# Mutating an antibody Fv against a Chitinophagaceae helix-turn-helix protein

The target, a helix-turn-helix protein from Chitinophagaceae: MNNPFEAILSEIGEVKAILKETPTLPTAAQVEIIDRAELCKRLAITEPTAIRWEKKGAIPCFRIGSNVRYNWHSVVSSLENRRVA

The starting Fv, numbered sequentially along each chain: VH: DVQLQESGPSLVKPSQTLSLTCSVTGDSVTFPFISWIRKFPGNRLEYMGYVDFDGDTYYNPSLKSRISITRDTSKNQYYLDLNSVTTEDTATYYCANFLGSYWGQGTLVTVSA VL: DIVLTQSPATLSVTPGNSVSLSCRASQSIDNSLHWYQQKSHESPRLLIKFANELQSGIPSRFSGSGSGTDFTLSINSVETEDFGMYFCQQSYTRNRTFGGGTKLEIK

A model of the two together, with the target as the first chain:
């Protein structure tokens, strides 16, 4: 006869182990959301260039209403890794 | 896997045009732009410029009248032309992506009579 | 042009010891400073981007700090594979520039 409590406890143990091995989330100072003006400043690019890169999927973005925003660390990662078409 | 590789002549005479090709290999890979960088004898690095997806370029002002960077999207290739070379253009030439997480192997170009 | 001055020009170290390499910019470049390693007969290798962001695949003994004009690359417990040239580069302007390099050599 199967013991469902042991199965549940085993799964909880596995989740705890995964959590212990999972890197901690970055501090609030490391999670940066910036606007296009700041993006262009940091990357030394023009706004038309930033818009073209967004449209071609070279950098990730999201919207809050009509405003475009960027996760800075996601942008940096995208520029340093290859892009898959 | 993704690779950048420079190719072209290893010897160019003064006053001629140095022409190099950067080939990008690897399935379904594109970069926002490709840069050209050169390393002079004595370990001095110089950023030469870039070309992006749309063919827009930036050139180092010290090279502006002599440099052209172009691309061929159908071949996934990028080109450097440097006109009117002198012995001071002797260097190892590299292509690289935006911040240099990918670099070609480099190609030594000697400018000599 | 933004001039990057690296010091010292040569740094001799016994493996296992820690070192710090300096890069000073002629004007503020915020955090737009990147560090590269180049060993003999190899292409440059990106170590640190935007002053303090460790590149994927680079050992955690490498770290970067600083902002504005003064930047530091730190290597904790130098290993024999770490010897070679180290360069900083700024991308604050489109006219990127490199520092003159620091040679890290065995003492």
């Amino acid at each position: 006869m199967n013991n469902p409590f042991e199965a549940i406890l085993s799964e909880i143990g596995e989740v705890k182990a995964i959590l212990k091995e999972t890197p901690t989330l970055p501090t609030a100072a490391q999670v940066e959301i910036i606007d296009r003006a700041e993006l262009c400043k940091r990357l030394a690019i023009t706004e038309p260039t930033a818009i073209r890169w967004e449209k071609k999927g070279a950098i990730p973005c999201f919207r809050i209403g009509s405003n475009v925003r960027y996760n800075w660390h996601s942008v940096v990662s995208s520029l340093e890794n290859r892009r898959v078409a | 896997d993704v690779q950048l590789q420079e190719s072209g002549p290893s010897l160019v005479k003064p006053s001629q045009t140095l022409s190099l090709t950067c080939s990008v290999t690897g399935d379904s890979v594109t970069f926002p732009f490709i840069s050209w960088i050169r390393k002079f004898p004595g370990n001095r690095l110089e950023y030469m410029g870039y070309v992006d997806f749309d063919g827009d370029t930036y050139y180092n002002p010290s090279l502006k009248s002599r440099i052209s960077i172009t691309r061929d999207t159908s071949k996934n290739q990028y080109y450097l032309d440097l006109n009117s070379v002198t012995t001071e253009d002797t260097a190892t030439y590299y292509c690289a992506n935006f911040l240099g997480s990918y670099w070609g192997q480099g190609t030594l170009v000697t400018v000599s009579a | 042009d933004i001039v990057l001055t690296q010091s010292p020009a040569t740094l001799s170290v016994t493996p296992g010891n820690s070192v710090s390499l300096s890069c000073r910019a002629s004007q503020s470049i915020d955090n737009s400073l990147h560090w590269y390693q180049q060993k003999s007969h190899e292409s440059p290798r990106l170590l640190i981007k935007f002053a303090n962001e460790l590149q994927s695949g680079i050992p955690s003994r490498f770290s970067g700090s600083g902002s504005g004009t003064d930047f530091t690359l730190s290597i904790n417990s130098v290993e024999t594979e770490d010897f070679g040239m180290y360069f900083c580069q700024q991308s604050y302007t489109r006219n990127r520039t490199f520092g003159g390099g620091t040679k890290l050599e065995i003492k």

Nothing here was measured: the structures are predictions, and every statement about binding is inferred from them.

## Heavy L99V and light S32D

Heavy L99 grazed target E80, and light S32 grazed target R42. Changing them to valine and aspartate gave a mutant expected to be a weaker binder than the start. V99 lay against E80 with a backbone hydrogen bond, and D32 rested on R42 without forming a salt bridge. The added contacts did not explain the loss.

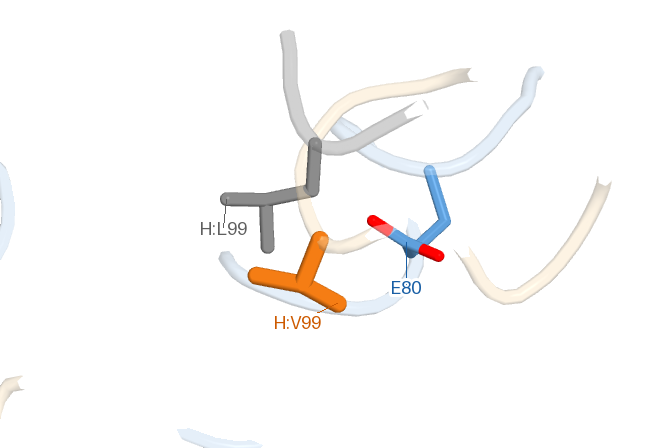
Heavy L99V beside target E80, with the old side chain gray, the new one orange and target residues blue. Dashes in these pictures mark polar contacts in a single prediction; the description keeps to bonds found in a majority of the models.

## Heavy F33L and D56I

Heavy F33 lay against target W53, while heavy D56 formed a salt bridge with target R52. With leucine and isoleucine in their places, the mutant was expected to be a stronger binder and became the best design so far.

L33 kept the W53 contact, but I56 only brushed R52. Perhaps leucine fitted the tryptophan better, or perhaps the neighboring heavy D52 and D54 already supplied enough negative charge. Neither mutation was tested alone.

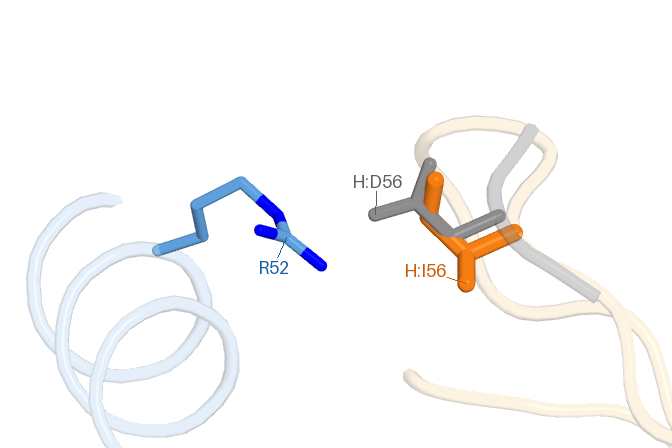
Heavy D56I and target R52.

## Heavy D52V

Heavy D52 made a salt bridge to target R52 and touched target W53. Valine here was expected to make a weaker binder. It still met W53, but the salt bridge vanished, and heavy P32 and L33 lost their hold on the tryptophan. The carboxylate probably both balanced the arginine and helped seat the surrounding loops.

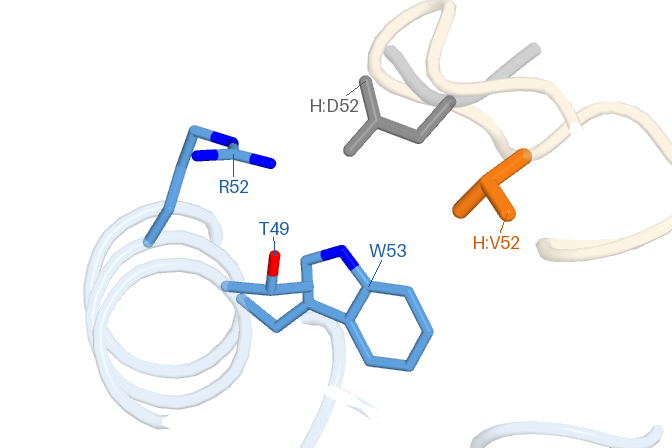
Heavy D52V among target T49, R52 and W53.

## Heavy L99E and G100H

Heavy L99 now rested on target E80 and hydrogen-bonded to it through the backbone, while heavy G100 skimmed the same residue. A weaker binder was expected from this pair of mutations.

E99 touched target L79 and E80 without the hydrogen bond, and H100 found no lasting partner. A new acid beside E80 may have been repelled, or the loop may have needed glycine's flexibility.

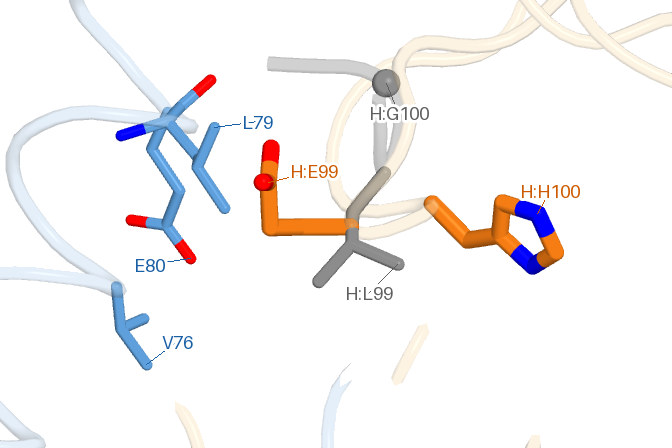
Heavy L99E and G100H near target V76, L79 and E80.

## Heavy F98Y

Heavy F98 sat against a hydrophobic patch of target L43, W53 and L79. Adding a hydroxyl to its ring left the expected binding about the same, and the mutation was not kept. Y98 held L43 and L79 while trading W53 for target E80, which suggested that either ring could cover the patch in this design.

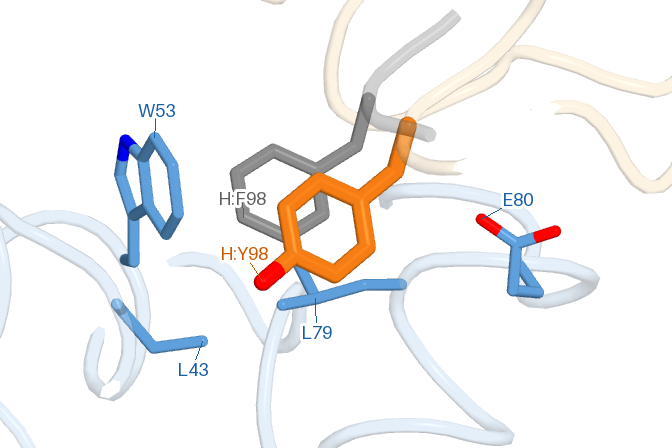
Heavy F98Y with target L43, W53, L79 and E80.

## Heavy T30A

In the best design so far, heavy T30 had no persistent contact with the target. The alanine mutant was expected to be a comparable binder, so threonine stayed. A30 formed a main-chain hydrogen bond with target V84, a kind of bond that needs no particular side chain and brought no evident gain.

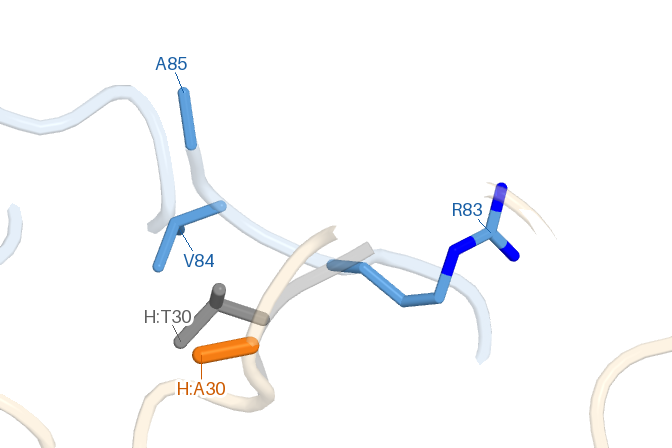
Heavy T30A beside target R83, V84 and A85.

## Heavy V29E and F98H

Heavy V29 leaned on R82 and R83 in the target's C-terminal tail, and heavy F98 covered target L43, W53 and L79. The mutant with glutamate and histidine was expected to be a far weaker binder.

E29 lay by target V84 and A85 instead of pairing with the arginines. H98 kept L43 and W53 and hydrogen-bonded to the L43 backbone, but lost L79. Both mutations made a hydrophobic position polar, and either could have been costly.

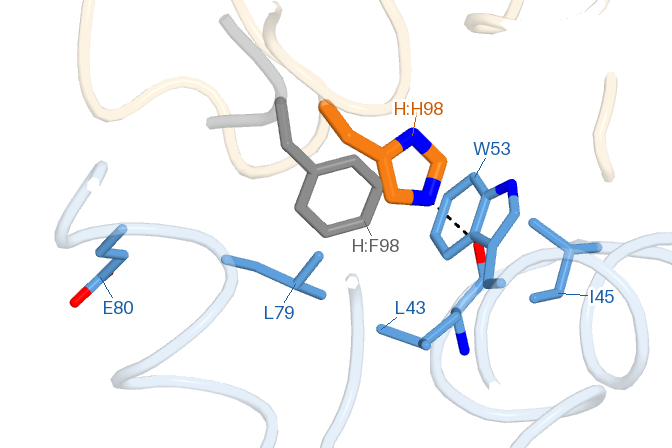
Heavy F98H with target L43, I45, W53, L79 and E80.

## Heavy F98Y and S101N

Tyrosine again replaced heavy F98 on the hydrophobic patch, now with asparagine for heavy S101, which hydrogen-bonded to target E80 through both backbone and side chain. Expected binding was essentially unchanged, and neither mutation was carried forward.

Y98 covered the whole patch and bonded to the backbone of target L43. N101 touched E80 and bonded to its backbone, so one small polar residue seemed able to stand in for another.

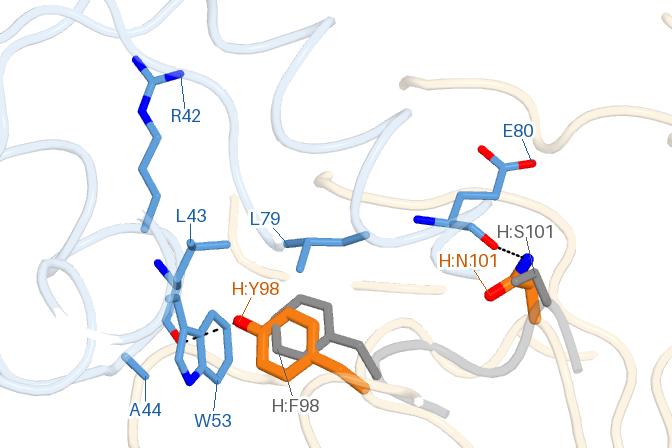
Heavy F98Y and S101N with target R42, L43, A44, W53, L79 and E80.

## Heavy F53P

Heavy F53 spanned target W53, K56 and A58. Proline yielded what was expected to be a stronger binder, and this mutant became the best design so far.

P53 retained W53 and A58 but gave up K56. Meanwhile heavy S28 and T30 gained main-chain hydrogen bonds to target V84 and R82, and heavy V29 met target N81. The compact, rigid proline may have steadied CDR-H2 and let CDR-H1 settle along the tail.

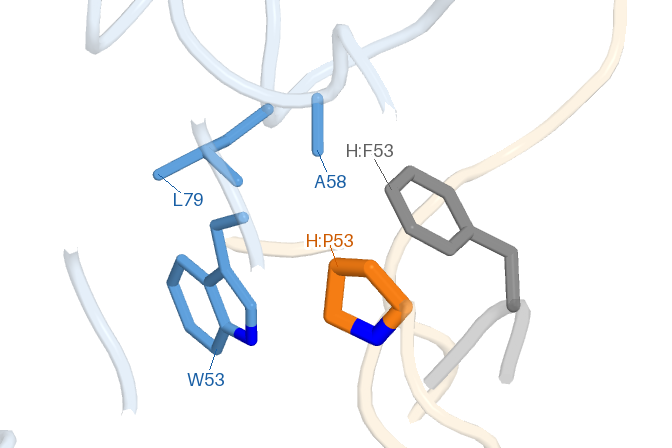
Heavy F53P with target W53, A58 and L79, the old binder laid onto the new pose.

## Heavy F31S and P53D

Heavy F31 touched target N81, and heavy P53 rested on target W53 and A58. Serine and aspartate at these positions were expected to produce a weaker binder.

The Fv sat differently, with S31 against target R82 and D53 against target K56, though without a salt bridge. The main-chain bonds from heavy S28 and T30 disappeared. Losing either nonpolar ring could have loosened the fit.

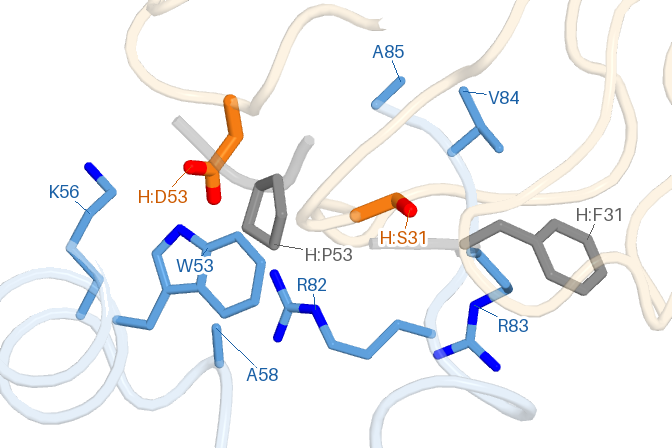
Heavy P53D and F31S with target W53, K56, A58 and R82 to A85.

## Heavy V29L

Heavy V29 was in contact with target N81. Lengthening it to leucine was expected to give a stronger binder, making this the best design so far. L29 reached target R83 as well as N81, probably covering more of the tail, since an arginine's long carbon stem can support a hydrophobic neighbor. The gain came even though heavy R71 drew near the like-charged target K56.

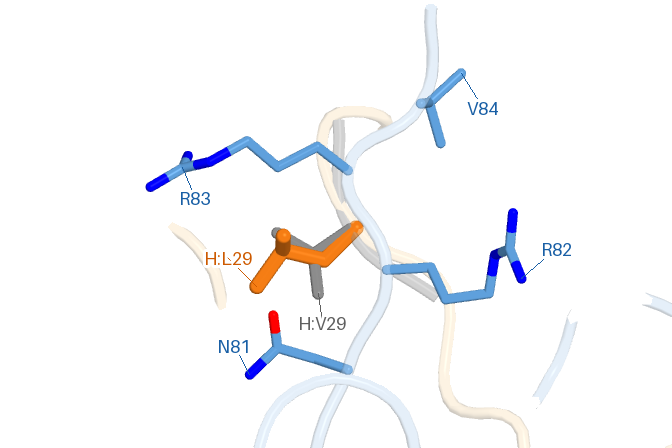
Heavy V29L beside target N81, R82, R83 and V84.

## Heavy P32R

Heavy P32 nestled against target L79, N81 and R82. With arginine there, the mutant was expected to be a weaker binder.

R32 reached target A58 and R83 and hydrogen-bonded to the backbone of target S78, but heavy S28 and T30 lost their bonds to target V84 and R82. Proline's compact shape had probably helped align the loop with the tail, and a positive charge may also have suited the arginine-rich tail poorly.

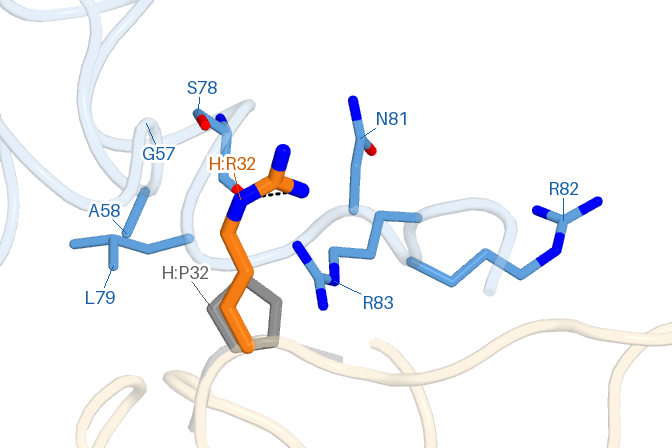
Heavy P32R among target G57, A58, S78, L79 and N81 to R83.

## Heavy P32V and light S91M

This mutant put valine at heavy P32, the contact for target L79, N81 and R82, and methionine at light S91, which skimmed target R42 and A44. The expectation was a weaker binder.

M91 reached target L43, but V32 only grazed N81. The Fv moved on the target, and heavy S28 and L29 lost their tail contacts. This was consistent with a need for proline's ring, although the methionine could also have displaced the Fv.

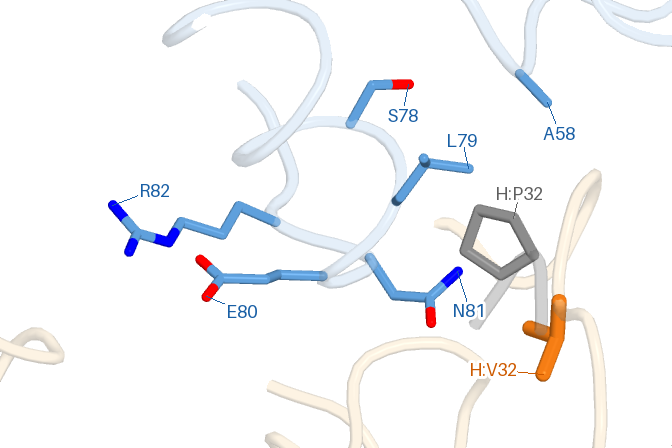
Heavy P32V with target A58 and S78 to R82.

## Heavy D27L and S101G

Heavy D27 made only glancing contact with target V84, whereas heavy S101 was hydrogen-bonded to target E80. Together, leucine and glycine were expected to make the Fv a weaker binder.

L27 found no stable partner, G101 lost the bonds to E80, and the main-chain pairing of heavy S28 and T30 with the tail broke. Removing the serine hydroxyl was a plausible cause, but the leucine may have contributed.

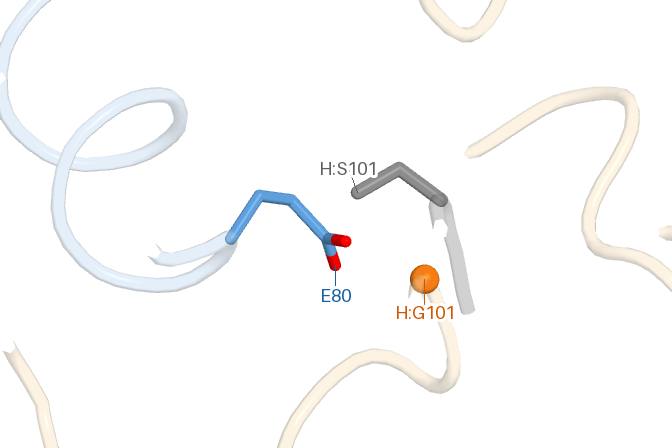
Heavy S101G beside target E80.

## Heavy D54T and G100S

Heavy D54 formed salt bridges with target R52 and K56, and heavy G100 lightly touched target E80. This mutant was expected to be a weaker binder than the best design so far.

T54 still touched R52 and K56 without pairing with their charges, and S100 made no consistent contact. Heavy S28 and T30 again lost their bonds to the tail. The cost could have come from either position.

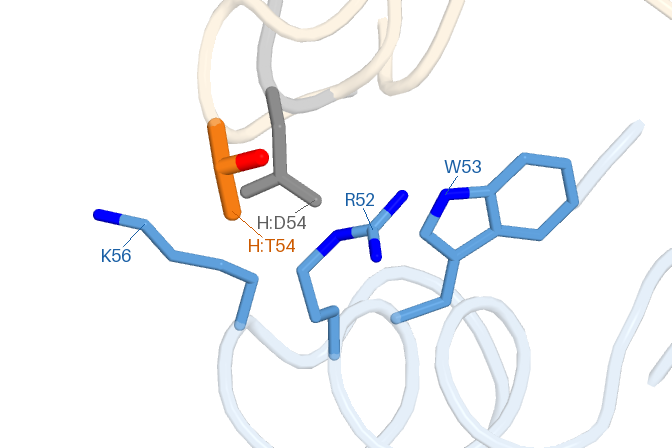
Heavy D54T with target R52, W53 and K56.

## Light F50R

Light F50 lay on target W72 and V76. Exchanging its ring for arginine was expected to leave a weaker binder. R50 kept W72, lost V76 and brought its positive charge close to target R42. Poorer hydrophobic cover and charge repulsion were the likely reasons.

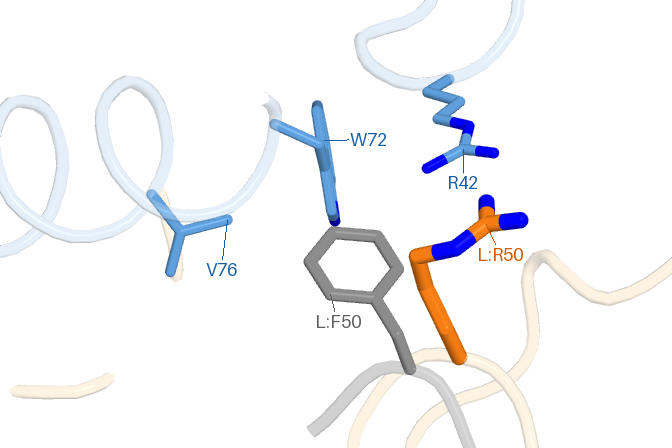
Light F50R with target R42, W72 and V76.

## Heavy D54N

Asparagine kept the shape of heavy D54 while removing the charge that paired with target R52 and K56. The mutant was expected to be neither a stronger nor a weaker binder, and aspartate was retained.

N54 only brushed target R52, W53 and K56, while heavy P53 and I56 picked up contacts with K56 and R52, respectively. The salt bridges thus seemed dispensable, so the earlier loss with D54T and G100S more likely came from threonine's branched shape or the missing glycine.

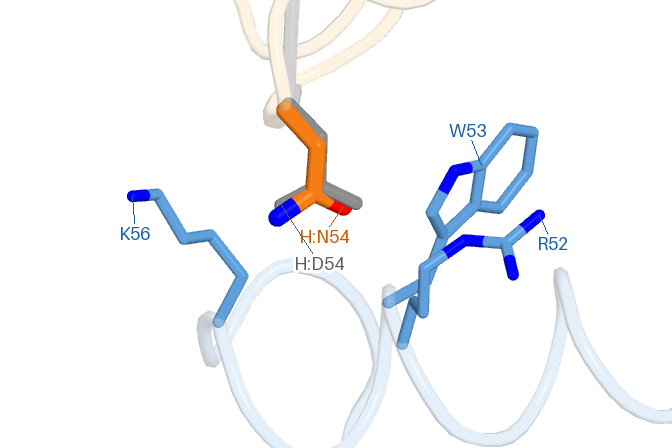
Heavy D54N with target R52, W53 and K56.

## Heavy T30S and F98Y

Heavy T30 made a main-chain hydrogen bond with target R82, and heavy F98 now touched target L43, L79 and E80. From these two conservative mutations, a much weaker binder was expected.

S30 bonded to the R82 backbone, but Y98 kept only L79, and heavy S28 lost its bond to target V84. F98Y and T30A had each been neutral before F53P and V29L were adopted. The newer fit may have been less forgiving, or serine, alone or with tyrosine, may have unsettled it.

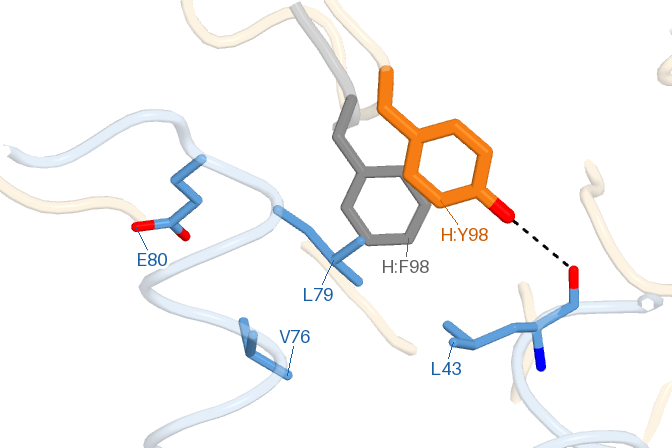
Heavy F98Y with target L43, V76, L79 and E80.

## The final design and what the target wants

The best design overall carried heavy V29L, F33L, F53P and D56I, with the light chain unchanged. It had a confidently predicted interface and was expected to be a far stronger binder than the start.

The final sequence: VH: DVQLQESGPSLVKPSQTLSLTCSVTGDSLTFPLISWIRKFPGNRLEYMGYVDPDGITYYNPSLKSRISITRDTSKNQYYLDLNSVTTEDTATYYCANFLGSYWGQGTLVTVSA VL: DIVLTQSPATLSVTPGNSVSLSCRASQSIDNSLHWYQQKSHESPRLLIKFANELQSGIPSRFSGSGSGTDFTLSINSVETEDFGMYFCQQSYTRNRTFGGGTKLEIK

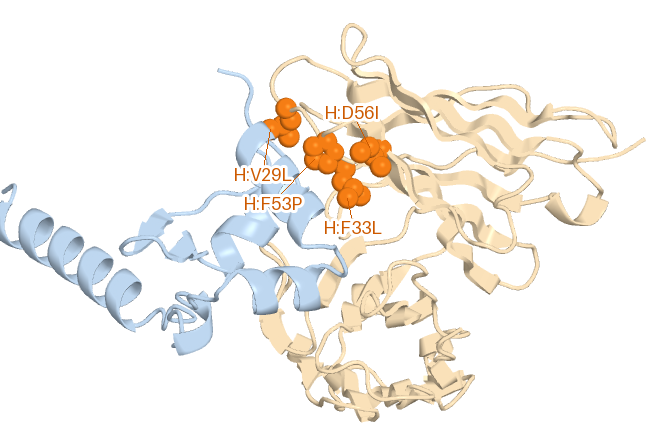
The whole final complex, with the target pale blue, the binder pale orange and side chains that differ from the start as orange spheres.

The predictions favored hydrophobic cover on the target's nonpolar surfaces: heavy F98 on L43 and L79, heavy L33 and P53 on W53, and light F50 on W72 and V76. Along the target's tail, they favored leucine at heavy 29 and proline at heavy 32, with heavy S28 and T30 pairing through the main chain.

Among polar contacts, the clearest preference was for aspartate at heavy 52, facing target R52. Heavy 54 tolerated asparagine, and heavy 56 needed no acid. Target E80 appeared to suit a small hydrogen-bonding residue at heavy 101, alongside heavy L99 and G100.

The predictions disfavored arginine at heavy 32 or light 50, both near target arginines. Less certainly, because the mutations came in pairs, they argued against acids at heavy 29, 53 or 99, histidine at heavy 98, and replacing heavy G100. Tyrosine at heavy 98 never improved the expected binding.